# A nanobody against a Solirubrobacter HAD family hydrolase

The starting design is a 124-residue nanobody with no reliably defined position on its target, a HAD family hydrolase from Solirubrobacter. All structures here are computed, and every statement about binding rests on a predicted score for the interface rather than a measurement.

Target sequence: MQRSDERWITFDCYGTLLDWQTAFRRILEPVADGRIEDLVHAFHAVEPEVQRDAPTASYKAILLEGVARASQRIGLDLAPADQERIVTEWGTIEAFPDTPGALGALRDAGWKLGILTNCDNDLFESTRAALGVEIDCVVTAEEIHSYKPALGHFEVFEARTGVDRANWVHAAVAWWHDMVPARDLGLRRVWVDREHSGHDASIVTAHIHDMASLPATVASL

Starting nanobody: QVQLQESGGGLVQAGGSLRLSCAASGRTSSTYSMGWFRQAPGKEREFVAAITWKGGSTYDADSVKGRFAISRDNAKNTVYLQMNSLKPEDTAVYYCAASVFLAGLAREEFYDYWGQGTQVTVSS

Predicted starting complex, target first:
């Protein structure tokens, strides 16, 4: 395959571009009986357990089972229809305020935009419009039957686009799912550390805290 | 791995009853939620009933609510579907299935293991 001269920037989606945690709270709060923060905490605690029990599960299955186990752990009785809200209302997830402007600026500067996401096809498509710009290439976990930090997303993206790694930047919030595999592949990597999570930033190409800084950051790389 | 074998199907008159059994081998049925699905000729497979692996909660499709009851006997690694007040519309191949999940049990794609099915025919 002939390599392209095109410049690409790839992103994780949920937590980097789209504010899924605010949406999670909004979607489930009406059925959380005043205990939405307990439910959120329990969900994050049980999600690794679900992934260990069902490593090949769809992301919809992980979400639904995570909500069901979390509610049981805190003694909250959610009917099946209430558990389903996280999937049926997934399409209401909004972008972070800085996302559409940053993506637009990158496109105006000549960057092609890609997304590498640990999500299902239909869930991603339900939220695509919130990004505010066209995305030139998307690789989902469902499509490739693999989850980051496994290298499949990056390898499929490279094969599909023919991108030269010297022309490829990866930007994401997640340390373990995104910065570590991007480092292992030798990619330029921008850590969009919205959460100030305390990892060693000396191993990333640039360390920023929001998407608004990203266009200027990648121009100086 | 779990293998599932249904039994107890057959021909019954409308208004009658049958009890289907699903024997699990390998990992015990107590580590899986269990579901029953059915497929009539020319139709898509549809959810009938499920029982969760934790807490033993049961769920029934609206079309069978009040007439069918799912239960399990963990000592025998067996799940049952008690079918009462049978109608000709209940004629189908009935499948037992197993899932590691508590949620989404009406979704056939959440079940990893399936039996081969048992025929139930309800005559008018």
């Amino acid at each position: 395959m002939q390599r392209s001269d095109e410049r690409w920037i790839t992103f994780d989606c949920y937590g980097t571009l789209l504010d899924w945690q605010t949406a999670f709270r909004r979607i489930l709060e009406p059925v959380a009986d005043g205990r939405i923060e307990d439910l959120v905490h329990a969900f994050h605690a049980v999600e690794p357990e679900v992934q260990r029990d069902a490593p090949t599960a769809s992301y919809k299955a992980i979400l639904l089972e995570g909500v069901a186990r979390a509610s049981q752990r805190i003694g909250l009785d959610l009917a099946p229809a209430d558990q389903e809200r996280i999937v049926t209302e997934w399409g209401t997830i909004e972008a972070f305020p800085d996302t559409p402007g940053a993506l637009g600026a990158l496109r105006d500067a000549g960057w092609k935009l890609g997304i590498l996401t640990n999500c299902d096809n239909d869930l991603f498509e339900s939220t695509r419009a919130a990004l505010g710009v066209e995305i030139d290439c998307v690789v989902t976990a469902e499509e490739i039957h693999s989850y980051k930090p496994a290298l499949g997303h990056f390898e499929v993206f490279e094969a599909r686009t023919g991108v030269d790694r010297a022309n490829w930047v990866h930007a994401a919030v997640a340390w373990w799912h995104d910065m570590v595999p991007a480092r292992d592949l030798g990619l330029r990597r921008v850590w969009v550390d919205r959460e100030h999570s305390g990892h060693d930033a000396s191993i990333v190409t640039a360390h920023i805290h929001d998407m608004a800084s990203l266009p200027a950051t990648v121009a100086s790389l | 791995q779990v293998q599932l074998q249904e039994s107890g199907g057959g021909l019954v008159q409308a208004g009658g009853s049958l009890r289907l059994s699903c024997a699990a081998s390998g990992r015990t049925s107590s580590t899986y939620s269990m579901g029953w699905f059915r497929q009539a000729p020319g139709k898509e497979r549809e959810f009938v009933a499920a029982i969760t692996w934790k807490g033993g909660s049961t769920y029934d499709a609206d079309s069978v609510k009040g007439r069918f009851a799912i239960s399990r006997d963990n000592a025998k690694n067996t799940v049952y579907l008690q079918m009462n007040s049978l109608k000709p519309e209940d004629t189908a191949v009935y499948y037992c299935a197993a899932s590691v999940f508590l949620a989404g049990l009406a979704r056939e794609e959440f079940y990893d293991y399936w039996g081969q099915g048992t025929q139930v025919t309800v005559s008018s």

Residues are numbered sequentially along each chain, without an antibody numbering scheme. Each candidate adds a mutation to the baseline, the best design so far, and is compared with it.

## Y to P at position 59

Changing Y to P at position 59, in the binder's CDR2, leaves computed binding about the same. Proline removes the aromatic ring and restricts the backbone, but neither version is placed well enough to assign contacts. The starting design remains the baseline.

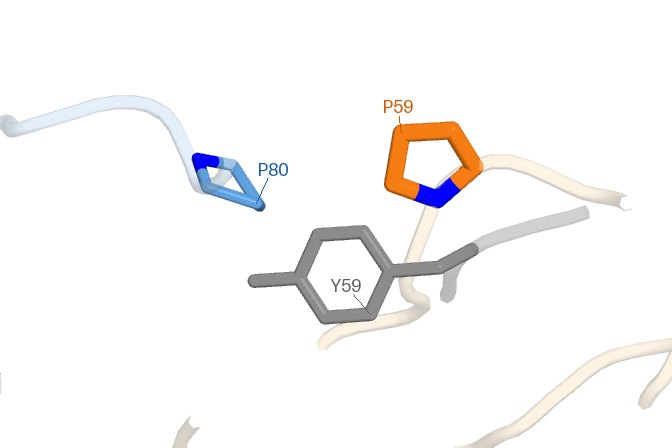
Y to P at position 59, with the old binder laid onto the new pose, the old side chain gray, the new one orange and target P80 blue. The close-ups each come from a single predicted structure, whose polar contacts are dashed; the text goes by what most predictions agree on, which may be fewer bonds.

## Y to F at position 59

The candidate with Y to F at position 59 is a poorer predicted binder. Only a hydroxyl group is removed, and with both placements uncertain, contacts cannot explain the loss. The binder keeps Y59.

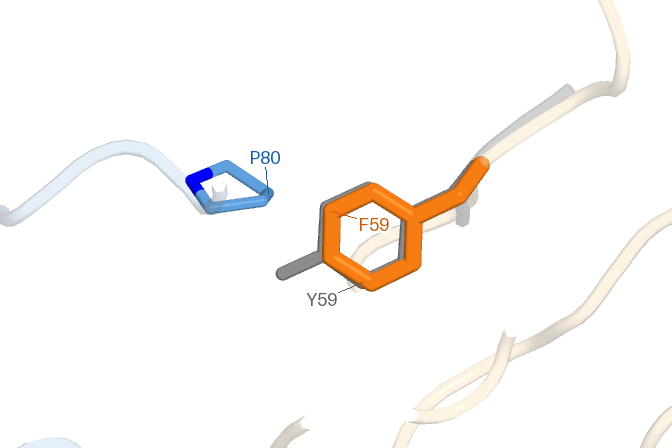
Y to F at position 59, shown with target P80.

## R to G at position 107

In CDR3, R to G at position 107 makes the modelled interaction weaker and is set aside. Glycine gives up a long, positive side chain and loosens the backbone. Either could matter, but neither design has a dependable pose from which to judge.

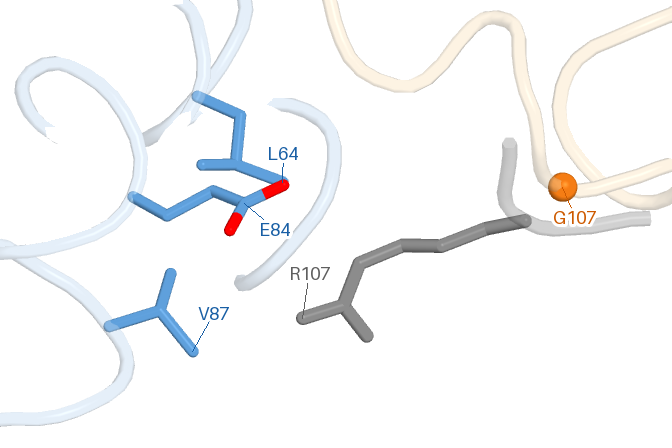
R to G at position 107, with target L64, E84 and V87.

## R to L at position 107

With R to L at position 107, computed binding goes down. The placement stays unresolved, though the result suggests that hydrophobic bulk is no substitute for arginine. The baseline is unchanged.

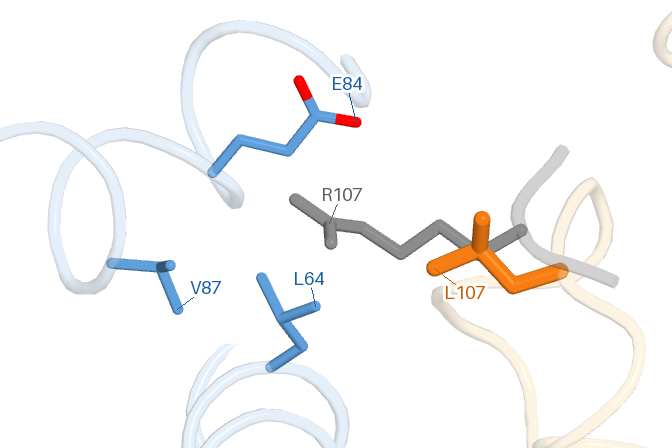
Target L64, E84 and V87 in a close-up of R to L at position 107.

## R to V at position 107

The mutation R to V at position 107 is inferior by the score, again without a settled pose. Valine, leucine and glycine differ in shape but all lack arginine's reach and charged tip, a plausible common cause. R107 stays.

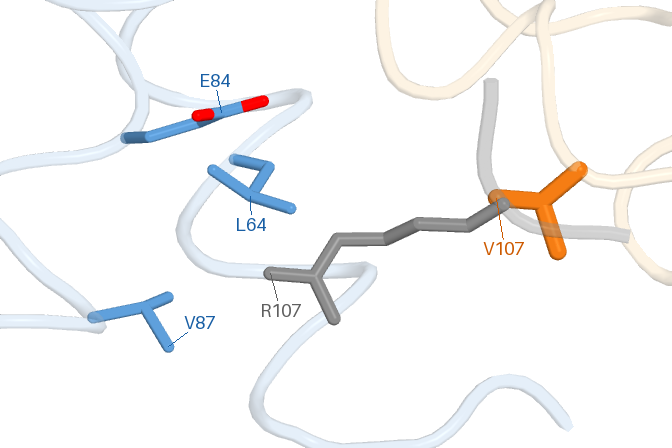
R to V at position 107, drawn with target L64, E84 and V87.

## W to E at position 53

Mutating W to E at position 53, in CDR2, makes little difference to predicted binding. The acidic side chain that replaces the large aromatic ring finds no consistent partner on the target, and the mutation is not adopted.

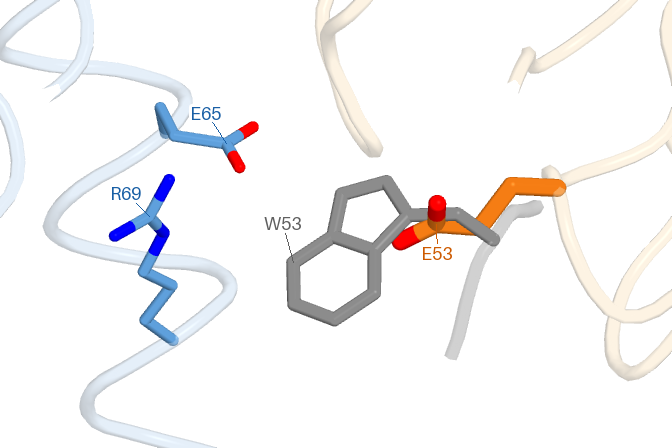
W to E at position 53, with target E65 and R69.

## W to H at position 53

The candidate carrying W to H at position 53 is predicted to bind more tightly and becomes the baseline. The nanobody now has a defined pose, yet H53 makes no lasting contact with the target, so its benefit may be indirect. Simply removing tryptophan seems insufficient, since glutamate brings no gain.

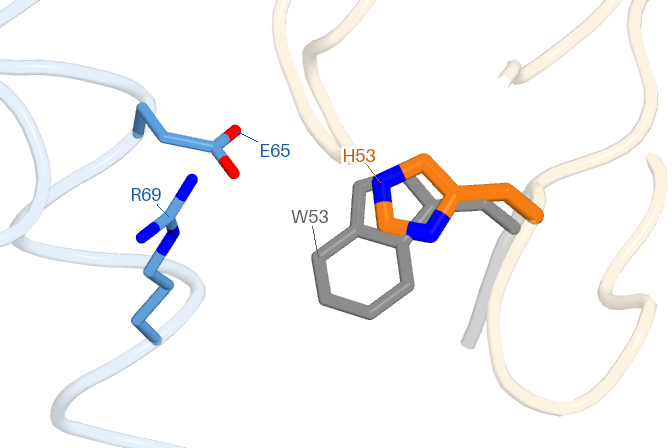
W to H at position 53, with target E65 and R69.

## R to K at position 107

On the H53 baseline, R to K at position 107 lowers computed binding. The binder's R107 lies against target L64 and forms a salt bridge with target E84, whereas with lysine the pose becomes uncertain. Because lysine keeps the positive charge, the likely requirement is arginine's flat guanidinium group, with its longer reach and richer hydrogen bonding. Arginine is retained.

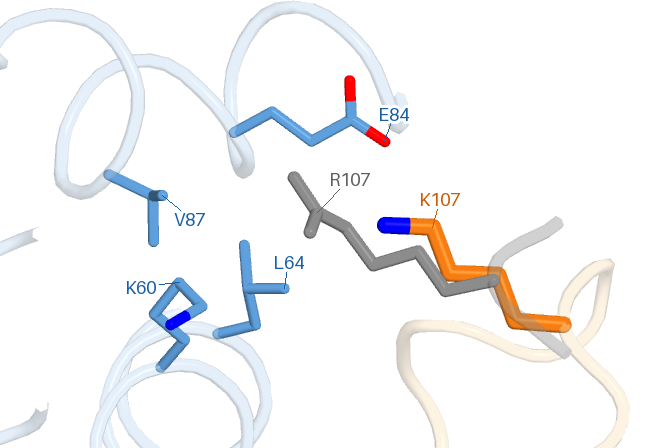
R to K at position 107, with target K60, L64, E84 and V87.

## Y to K at position 32

The modelled interaction gets stronger with Y to K at position 32, in CDR1. The tyrosine has no regular contact with the target, and the lysine sits near target R69. Like charges should repel, so this contact does not explain the gain. K32 joins H53 in the baseline.

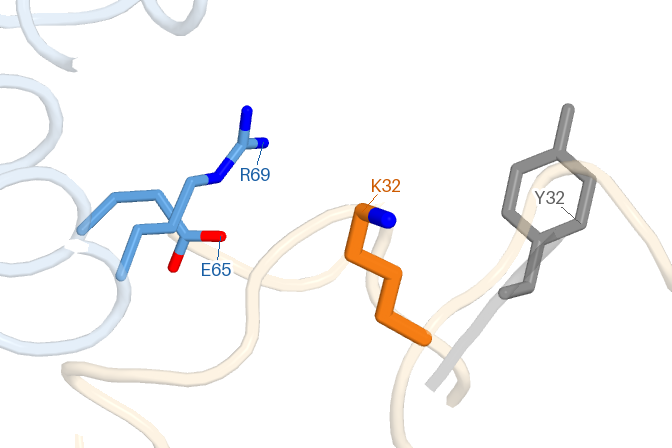
Y to K at position 32, shown with target E65 and R69.

## L to K at position 102

Changing L to K at position 102, in CDR3, gives a poorer predicted binder. The leucine rests against target E65 and hydrogen-bonds to it through the backbone. Lysine preserves that bond but shifts its packing to target A68 and R69 and adds a hydrogen bond to target Q72. Nearby, the binder's F101 gains contact with target A57.

These additions may fail to repay the lost packing on E65 and the cost of bringing a positive charge against R69. The baseline keeps L102.

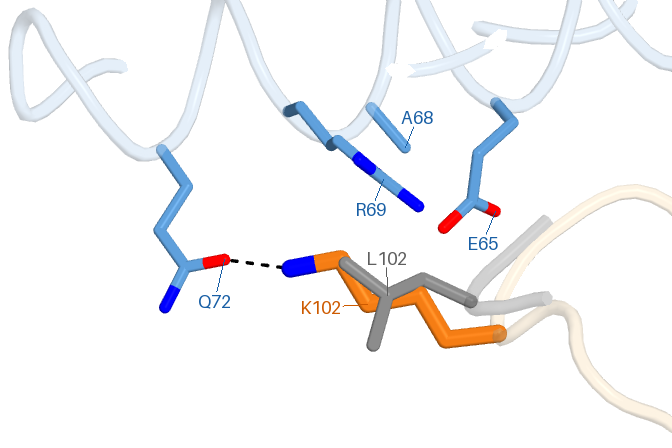
L to K at position 102, with target E65, A68, R69 and Q72.

## V to Q at position 100

Computed binding rises sharply with V to Q at position 100, in CDR3. Valine only grazes target E65 and R69, and glutamine is in similarly light contact with target D53, A54 and E65. Further along the loop, the binder's L105 now rests on target P80.

Glutamine's own contacts seem too slight for so large a gain, which may instead come from a better seating of the whole loop. Q100 is carried forward with K32 and H53.

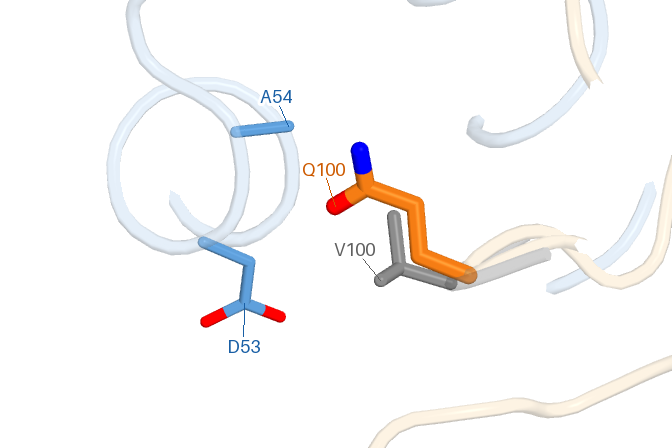
V to Q at position 100, with target D53 and A54.

## A to T at position 103

With A to T at position 103, in CDR3, the nanobody is predicted to bind far more weakly. Alanine fits against target L64 while its backbone hydrogen-bonds to target E65, but the threonine candidate has no reliable placement. A backbone this close to the target helix probably leaves little room for a branched, more polar side chain. A103 stays.

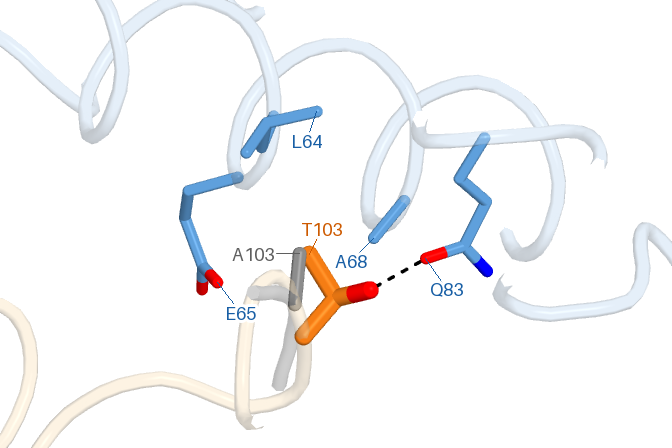
A to T at position 103, with target L64, E65, A68 and Q83.

## F to L at position 110

The mutation F to L at position 110, in CDR3, is roughly level with the baseline by the score. Phenylalanine spreads across target K60, A61 and L64, while the smaller leucine keeps only the packing on A61. The ring's wider coverage apparently adds little, but the baseline retains F110.

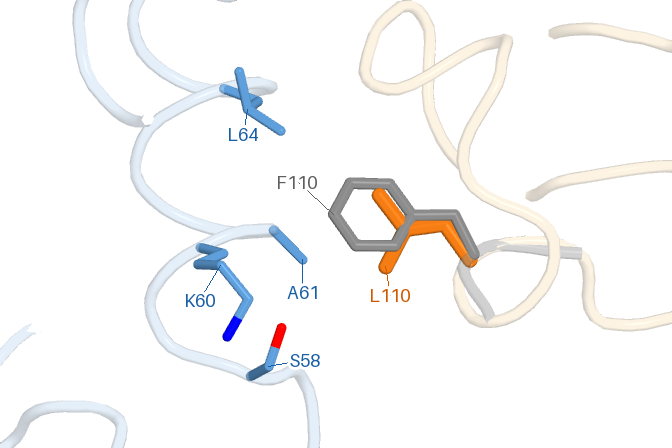
F to L at position 110, with target S58, K60, A61 and L64.

## R to K at position 107, alongside K32 and Q100

Repeated on the present baseline, R to K at position 107 yields a far poorer predicted binder. Arginine presses against target L64 and E84 and makes the salt bridge to E84, whereas lysine merely brushes E84.

Other contacts shift too. The binder's F101, L102 and L105 lose their packing on target A61, E65 and P80, respectively. L102 instead meets target A68 and R69, and the binder's K32 also comes against R69. This suggests that arginine holds CDR3 in register in a way that charge alone cannot. The mutation is dropped.

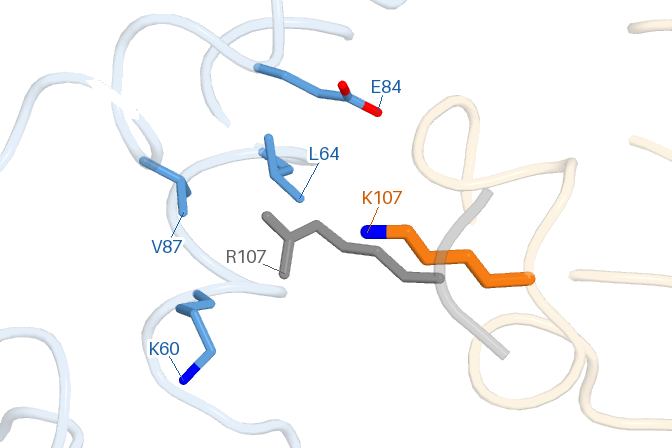
Target K60, L64, E84 and V87 in a close-up of R to K at position 107.

## The resulting design

The best design overall combines Y to K at position 32, W to H at position 53 and V to Q at position 100. It is predicted to bind far more tightly than the start, and its interface is modelled with confidence.

Its sequence: QVQLQESGGGLVQAGGSLRLSCAASGRTSSTKSMGWFRQAPGKEREFVAAITHKGGSTYDADSVKGRFAISRDNAKNTVYLQMNSLKPEDTAVYYCAASQFLAGLAREEFYDYWGQGTQVTVSS

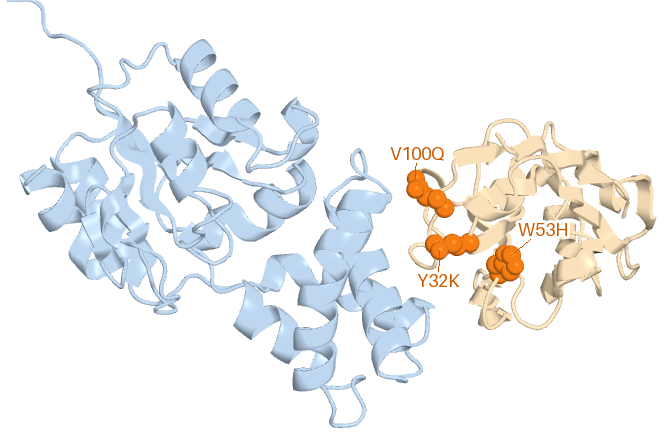
The whole final complex, with the target pale blue, the binder pale orange and the side chains that differ from the start as orange spheres.

## What this target wants from a binder

The predictions favor a CDR3 laid across a mostly helical patch, with target L64, E65 and E84 as key partners. Binder position 107 calls for arginine, which packs against L64 and pairs with E84. The backbone at binder positions 102 and 103 hydrogen-bonds to E65, with leucine preferred at 102 and a small alanine at 103.

Hydrophobic and aromatic side chains surround this core. The binder's F101 covers target A54, A61 and E65, while its Y59 and L105 meet target P80. Position 110 accepts either phenylalanine or leucine against target A61. The predictions also favor K32, H53 and Q100 in the binder, although their direct contacts do not account for the gains.

The changes to avoid, by these predictions, are replacing R107, even with lysine, putting the bulkier threonine at 103, and introducing lysine at 102. Phenylalanine at 59 is also disfavored, though that evidence comes only from a design without a settled pose.